User: Which surface of the IS200/IS605 family transposase does this 63-residue minibinder cover?

Target: MGENRSNHTVYNVNYHFVWCPKYRHAILEPIEESLEASFRDVCAEYDYEILSLHISPDHAHLFLSAHPKYAPSQIVRTVKSIMAREMWEQHEAYLQEYLWGGGFWEQSYYIGTAGQVSNETIERYIERTEHV

Starting binder: QESPADQLYDAIFEFMTSKNPKDVAKDLKEKLEKLEKAKDKAKNKEEVESLINVAEYLLKGVQ

Here is the predicted structure of the unmutated complex.
């Protein structure tokens, strides 16, 4: 009596994102606690599971797990935009000294997986943020 | 001053942003080996294992 009647085994995908602020300014450490709180809040809201977050002065590594029904580009847009908005809301005076024009994150350099993927290779993404 | 994990995070970033990843692969490998030797003392072993897996995956891509 095997369980093979359902050949669909759905595994969450563990993503590793590496993002840097616009112009690669070393601006992230002073706002690290805000970045961590924002990351937790967006992941809780969109049902992504936090694996870890590492903040360096000029880039961040974000590890999260998400159901494969979410496209990687959708996850990136959701997390990037919400965190950027919240950093501007909380730290406007600080960010204005470094980031003129209201953006926050540069393009994504890497999207990878360290979890089980039952059928697909994780593709490397270079995501261009179109200003809207 | 930087921990082995911090050094590997930085090496991964430099590898991913390099125009010629082969030029920085040796440094990535050195930082990976350094963290592997220190992983038993890590506070967050799951984080360290994930980081090691990412570095190993990246290094396979240059072979």
């Amino acid at each position: 009596m095997g369980e093979n009647r359902s050949n669909h085994t759905v595994y969450n995908v563990n993503y590793h994102f590496v993002w840097c602020p616009k112009y690669r300014h070393a601006i992230l450490e002073p706002i690290e606690e805000s970045l961590e709180a924002s990351f937790r809040d967006v992941c809780a809201e969109y049902d992504y599971e936090i694996l870890s977050l590492h903040i360096s002065p000029d880039h961040a590594h974000l590890f999260l797990s998400a159901h494969p029904k979410y496209a990687p580009s959708q996850i990136v847009r959701t997390v990037k935009s919400i965190m950027a908005r919240e950093m501007w809301e909380q730290h406007e005076a600080y960010l204005q000294e470094y980031l003129w024009g209201g953006g926050f994150w540069e393009q994504s350099y890497y999207i990878g997986t360290a979890g089980q993927v039952s059928n697909e290779t994780i593709e490397r993404y270079i995501e261009r943020t179109e200003h809207v | 001053q930087e921990s082995p994990a911090d050094q590997l995070y930085d090496a991964i970033f430099e590898f991913m942003t390099s125009k010629n990843p082969k030029d920085v692969a040796k440094d990535l490998k050195e930082k990976l080996e350094k963290l592997e030797k220190a992983k038993d003392k890590a506070k967050n072993k799951e984080e360290v294992e994930s980081l090691i897996n990412v570095a190993e995956y990246l290094l396979k891509g240059v072979q």

Model: It covers a histidine-rich face of the target's strands, including hydrophobic Val18 and Phe63, and nearby loop residues such as Arg24. The binder's first and third helices make the contacts. All structures and effects here come from prediction, with no binding measured.

User: Taking that design as the baseline, what does Val54Glu do?

Model: Binder Val54, in helix 3, rests against target His16 and Phe63. Predicted binding is reduced. The variant has no reliable placement, but burying a charge beside an aromatic ring is probably costly.

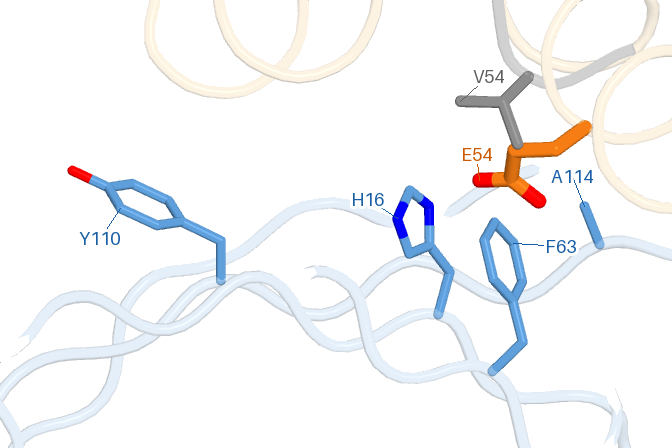
Val54Glu, with the old side chain gray, the new one orange, and target His16, Phe63, Tyr110 and Ala114 blue. Throughout, dashed lines are the polar contacts of just the one model drawn; the text follows the consensus of the predictions, so the two can differ.

User: What about Asp6Met/Asp10Ala/Phe13Asn?

Model: In helix 1, Asp6 grazes target His54, Asp10 hydrogen-bonds to target Ser56, and Phe13 nestles among target Val18, Cys20, Arg24 and His59. This variant is expected to be a much weaker binder. Its position is uncertain, and losing the ring is only one possible cause.

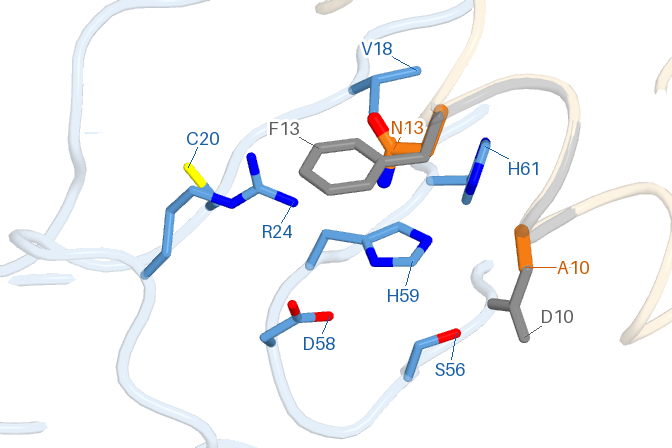
Phe13Asn and Asp10Ala, overlaid on the baseline pose near target Val18, Arg24, Ser56 and His59.

User: And Tyr9Arg/Phe13Gln?

Model: Besides Phe13, this replaces helix 1's Tyr9, which lies against target His54, His61 and Phe63 and has a backbone hydrogen bond with His61. Predicted binding is greatly reduced. No dependable arrangement emerges; flexible polar chains plausibly cannot replace the rings' broad packing surfaces.

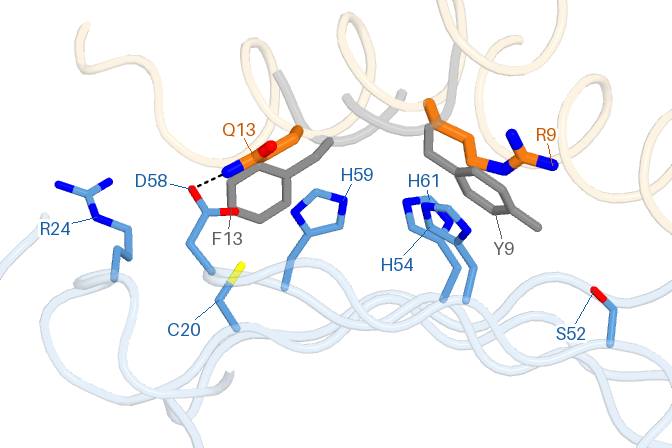
Tyr9Arg/Phe13Gln near target Arg24, His54, His59 and His61.

User: How does Asp10Thr/Ile12Met fare?

Model: Asp10 bonds to target Ser56, while Ile12, on the same helix, leans on target His61. A weaker binder is expected. With the docking unresolved, either a disturbed hydrogen bond or a poorer fit for methionine could be responsible.

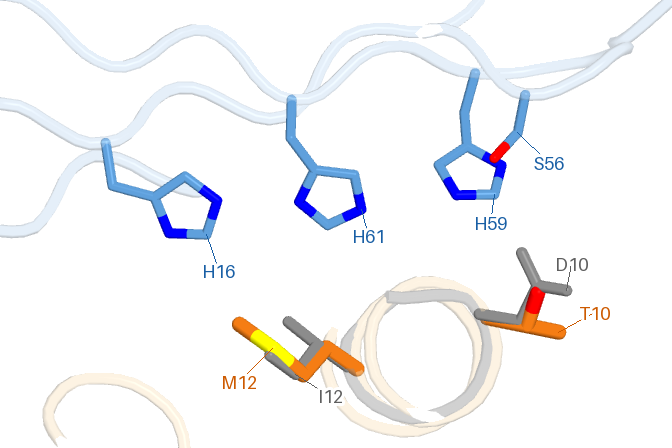
Asp10Thr/Ile12Met, overlaid on the baseline pose near target Ser56 and His61.

User: What happens with Phe13Val/Glu14Asp?

Model: Both original residues meet target Arg24, Phe13 by packing and Glu14 through a salt bridge. Predicted binding is sharply reduced. The new contacts are uncertain, but both side chains shorten and may no longer reach their partners.

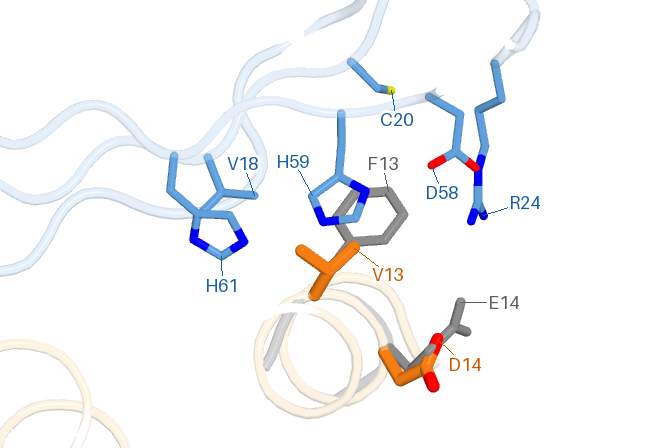
Phe13Val/Glu14Asp, overlaid on the baseline pose near target Val18, Cys20, Arg24 and His59.

User: What about Tyr57Gln?

Model: Tyr57, in helix 3, only brushes target Thr121 and Ile122. Predicted binding is improved, making this the baseline. Glutamine settles against Ile122, perhaps because a slimmer, flexible chain fits this edge better than a ring.

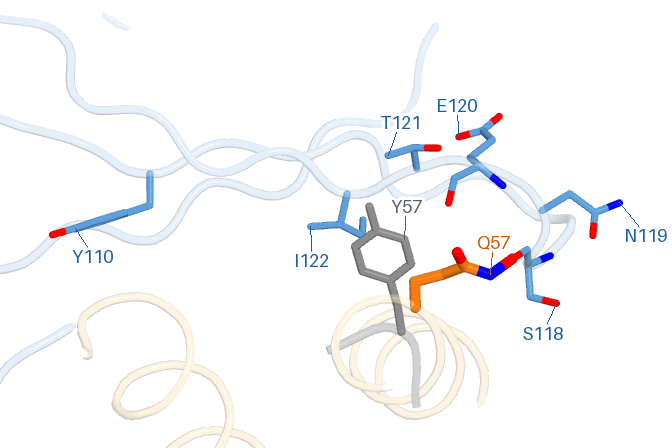
Tyr57Gln near target Tyr110, Thr121 and Ile122.

User: And Met16Val?

Model: Met16, in helix 1, contacts target Val18 and Tyr110. The variant is expected to be a stronger binder, and the change is kept. Valine retains those partners and adds a backbone hydrogen bond with target Arg124. Its compactness may let the main chains settle more favorably.

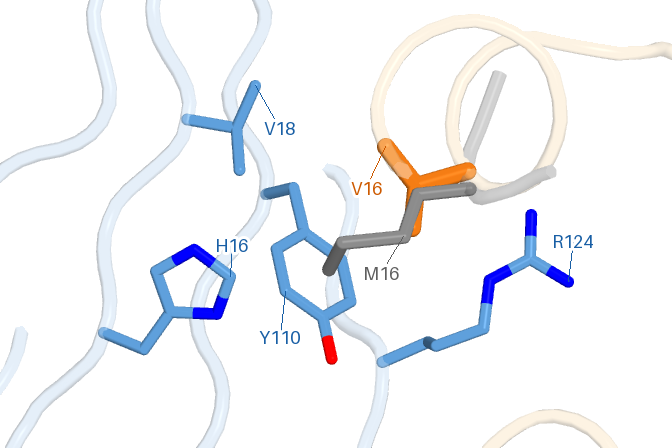
Met16Val near target Val18, Tyr110 and Arg124.

User: What does Phe13Ser do?

Model: It removes the ring lying among target Val18, Cys20, Arg24 and His59. Predicted binding is greatly reduced. The binder shifts, with Ser13 hydrogen-bonding to Arg24 and His59 and binder Thr17 to Arg24. These bonds apparently cannot repay the lost hydrophobic contact with Val18 and Cys20.

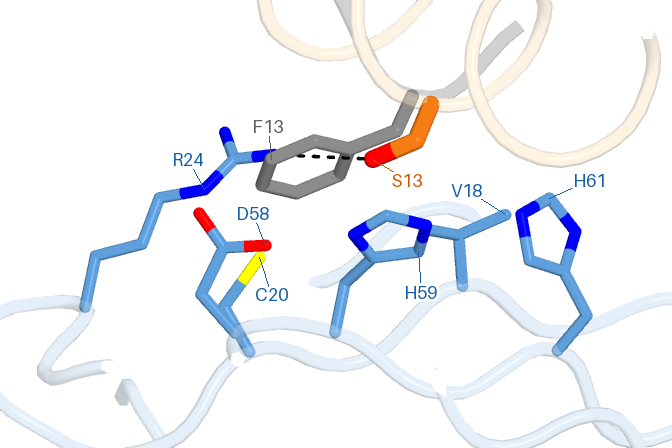
Phe13Ser near target Val18, Cys20, Arg24 and His59.

User: How about Ser18Ala/Ser50Leu?

Model: Loop residue Ser18 skims target Arg124, and Ser50, in helix 3, has no lasting partner. Predicted binding is improved, so both changes join the baseline. Ala18 makes no stable contact, while Leu50 reaches target Phe63 and Ala114. That hydrophobic packing may outweigh binder Val54 leaving target His16 and binder Gln57 leaving target Ile122, though neither change is tested alone.

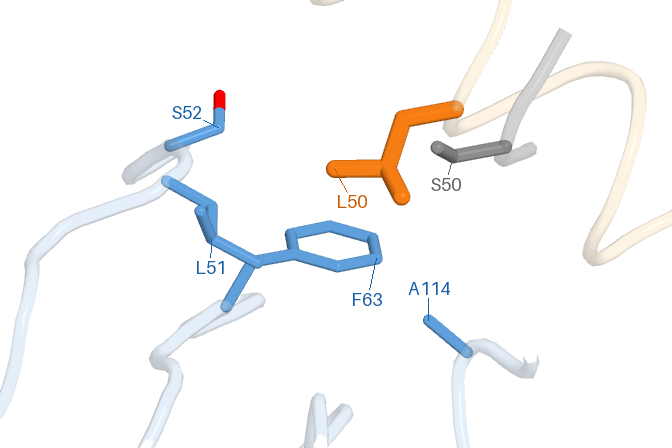
Ser50Leu near target Leu51, Ser52, Phe63 and Ala114.

User: And Asp6Glu/Val54Thr/Gly61Thr?

Model: Asp6 lightly touches target His54, Val54 now sits against target Phe63 and Ala114, and Gly61, in helix 3, has no regular partner. A stronger binder is expected, and all three carry forward. Thr54 meets target His16, while the other positions keep their marginal roles. Unlike glutamate, threonine is uncharged and valine-sized, which may suit a histidine neighbor, but its share of the gain is unknown.

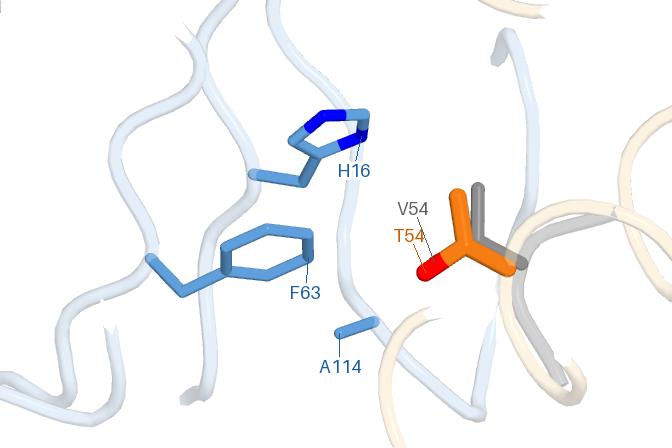
Val54Thr near target His16, Phe63 and Ala114.

User: What does Glu56Gln do?

Model: Glu56, in helix 3, has no persistent contact with the target. Predicted binding is essentially unchanged, and the baseline stays. Glutamine finds no partner either, so this charge seems to matter little.

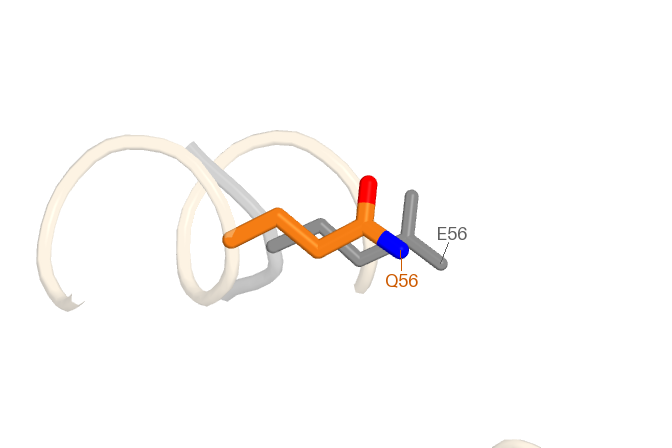
Glu56Gln, with no target residue near enough to draw.

User: And Lys19Glu?

Model: Lys19 sits in a binder loop without steadily engaging the target. The charge reversal reduces predicted binding. Glutamate is equally unengaged, so the contacts do not explain it.

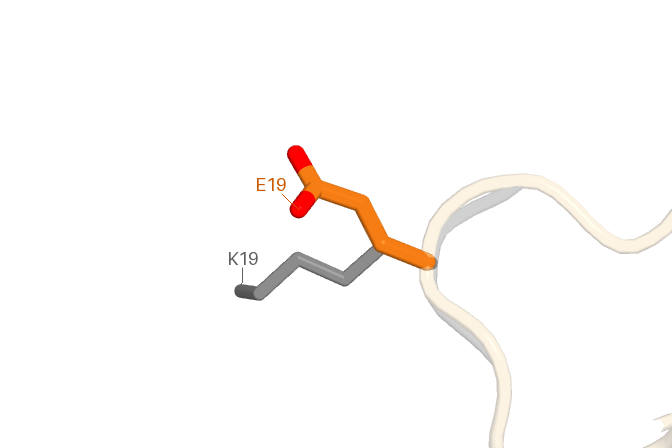
Lys19Glu, with the baseline overlaid on the new pose and no target residue in range.

User: What about Thr17Ser?

Model: Thr17, at the end of helix 1, holds no consistent target contact. The variant is expected to be a weaker binder. Ser17 meets target Tyr109, binder Val16 trades target Tyr110 for Tyr109 and Ile111, and binder Leu58 also reaches Ile111. The added contacts may be worth less than the original seating.

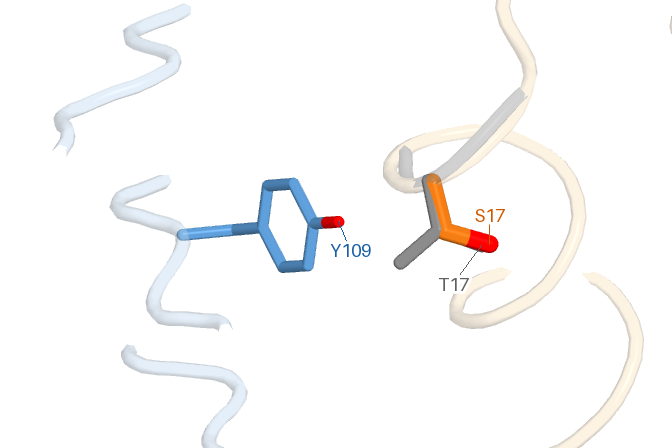
Thr17Ser near target Tyr109, with the baseline overlaid on the new pose.

User: How does Thr17Ser/Asn53Gln/Lys60Ala compare with the baseline?

Model: Like Thr17, helix 3's Asn53 and Lys60 lack stable target partners. Predicted binding is reduced. Ser17 again meets target Tyr109, Gln53 grazes target Gly115, and Ala60 stays free. The serine may be responsible, given its effect alone.

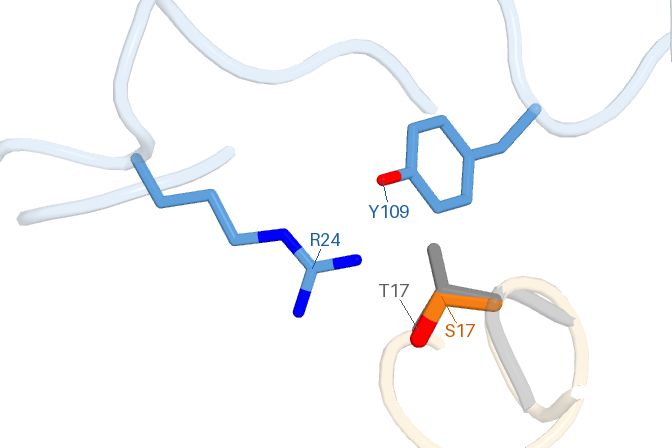
Thr17Ser near target Arg24 and Tyr109, with the baseline overlaid on the new pose.

User: What happens with Phe13Ile?

Model: An aliphatic chain replaces the ring beside target Val18, Cys20, Arg24 and His59. A far weaker binder is expected. It cannot be placed reliably, but the result suggests that this site needs the ring's size or flatness as well as its hydrophobicity.

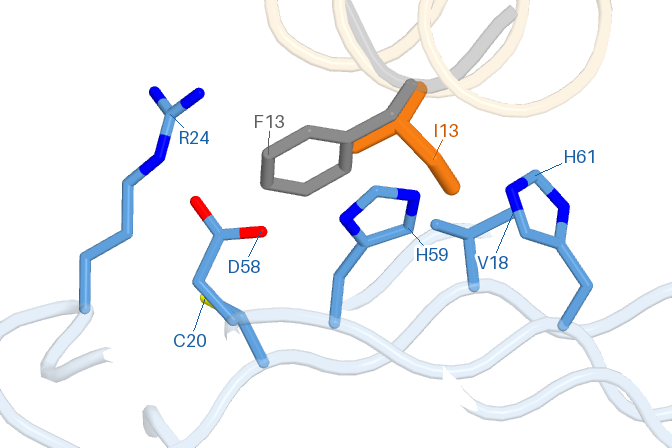
Phe13Ile, overlaid on the baseline pose near target Val18, Cys20, Arg24 and His59.

User: And Thr17Ser/Lys19Glu together?

Model: Neither original residue keeps hold of the target. With both replaced, predicted binding is reduced. The binder shifts: its Ser17 meets target Tyr109, its Tyr9 gains target Phe63, and its Glu19 stays free. Binder Val16 again exchanges target Tyr110 for Tyr109 and Ile111, possibly a poor trade.

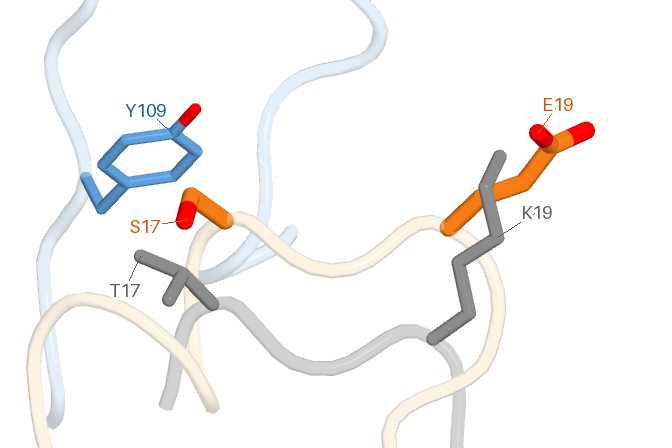
Thr17Ser/Lys19Glu with target Tyr109.

User: What does Glu2Lys do?

Model: Glu2, in the binder's opening loop, has no settled target contact. Predicted binding is about the same, so the baseline stands. Lysine also lacks a partner, probably lying too far away to matter.

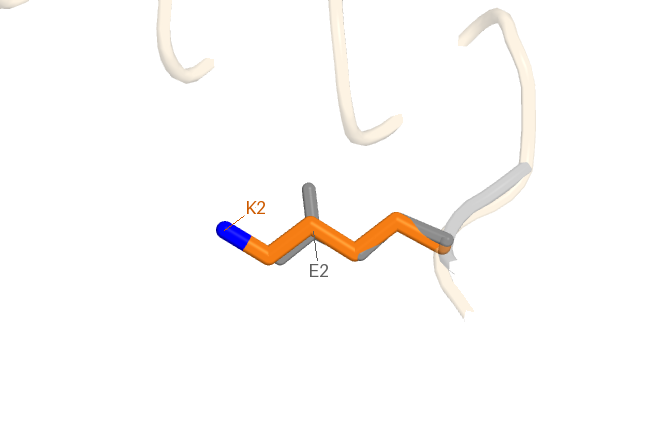
Glu2Lys, with the baseline overlaid on the new pose and no target residue in range.

User: Which design is best overall?

Model: The one carrying Asp6Glu/Met16Val/Ser18Ala/Ser50Leu/Val54Thr/Tyr57Gln/Gly61Thr. It is expected to be a much stronger binder than the start, and its interface is modelled with confidence.

Its sequence: QESPAEQLYDAIFEFVTAKNPKDVAKDLKEKLEKLEKAKDKAKNKEEVELLINTAEQLLKTVQ

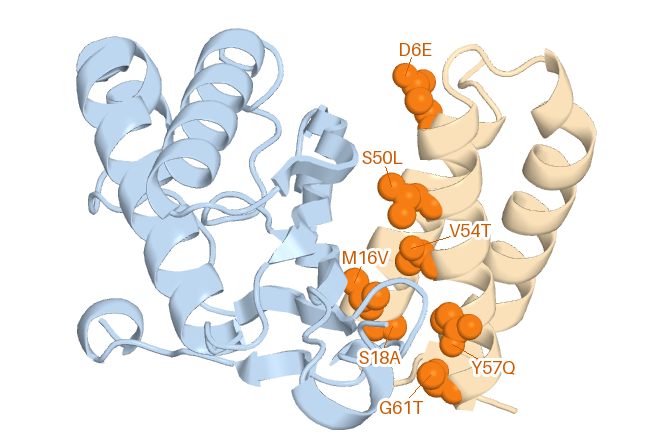
The whole final complex, with the target pale blue, the binder pale orange and the changed side chains as orange spheres.

User: So what does this target want from a binder?

Model: On helix 1, the predictions favor aromatic Phe13 against target Val18, Cys20, Arg24 and His59. Beside it, binder Tyr9 covers target His54 and His61, binder Ile12 meets His61, and acidic binder Glu14 pairs with Arg24, though these three are never changed alone. At binder position 16, compact valine is preferred to methionine against target Val18 and Tyr110.

On helix 3, the favored design puts hydrophobic Leu50 on target Leu51 and Phe63, small, neutral Thr54 on target His16, and Leu58 on target Tyr110, with glutamine preferred to tyrosine at position 57.

The predictions argue against smaller or polar replacements for binder Phe13, glutamate at positions 19 or 54, and serine at 17. Extra contacts are no sure gain when they come at the cost of existing hydrophobic packing.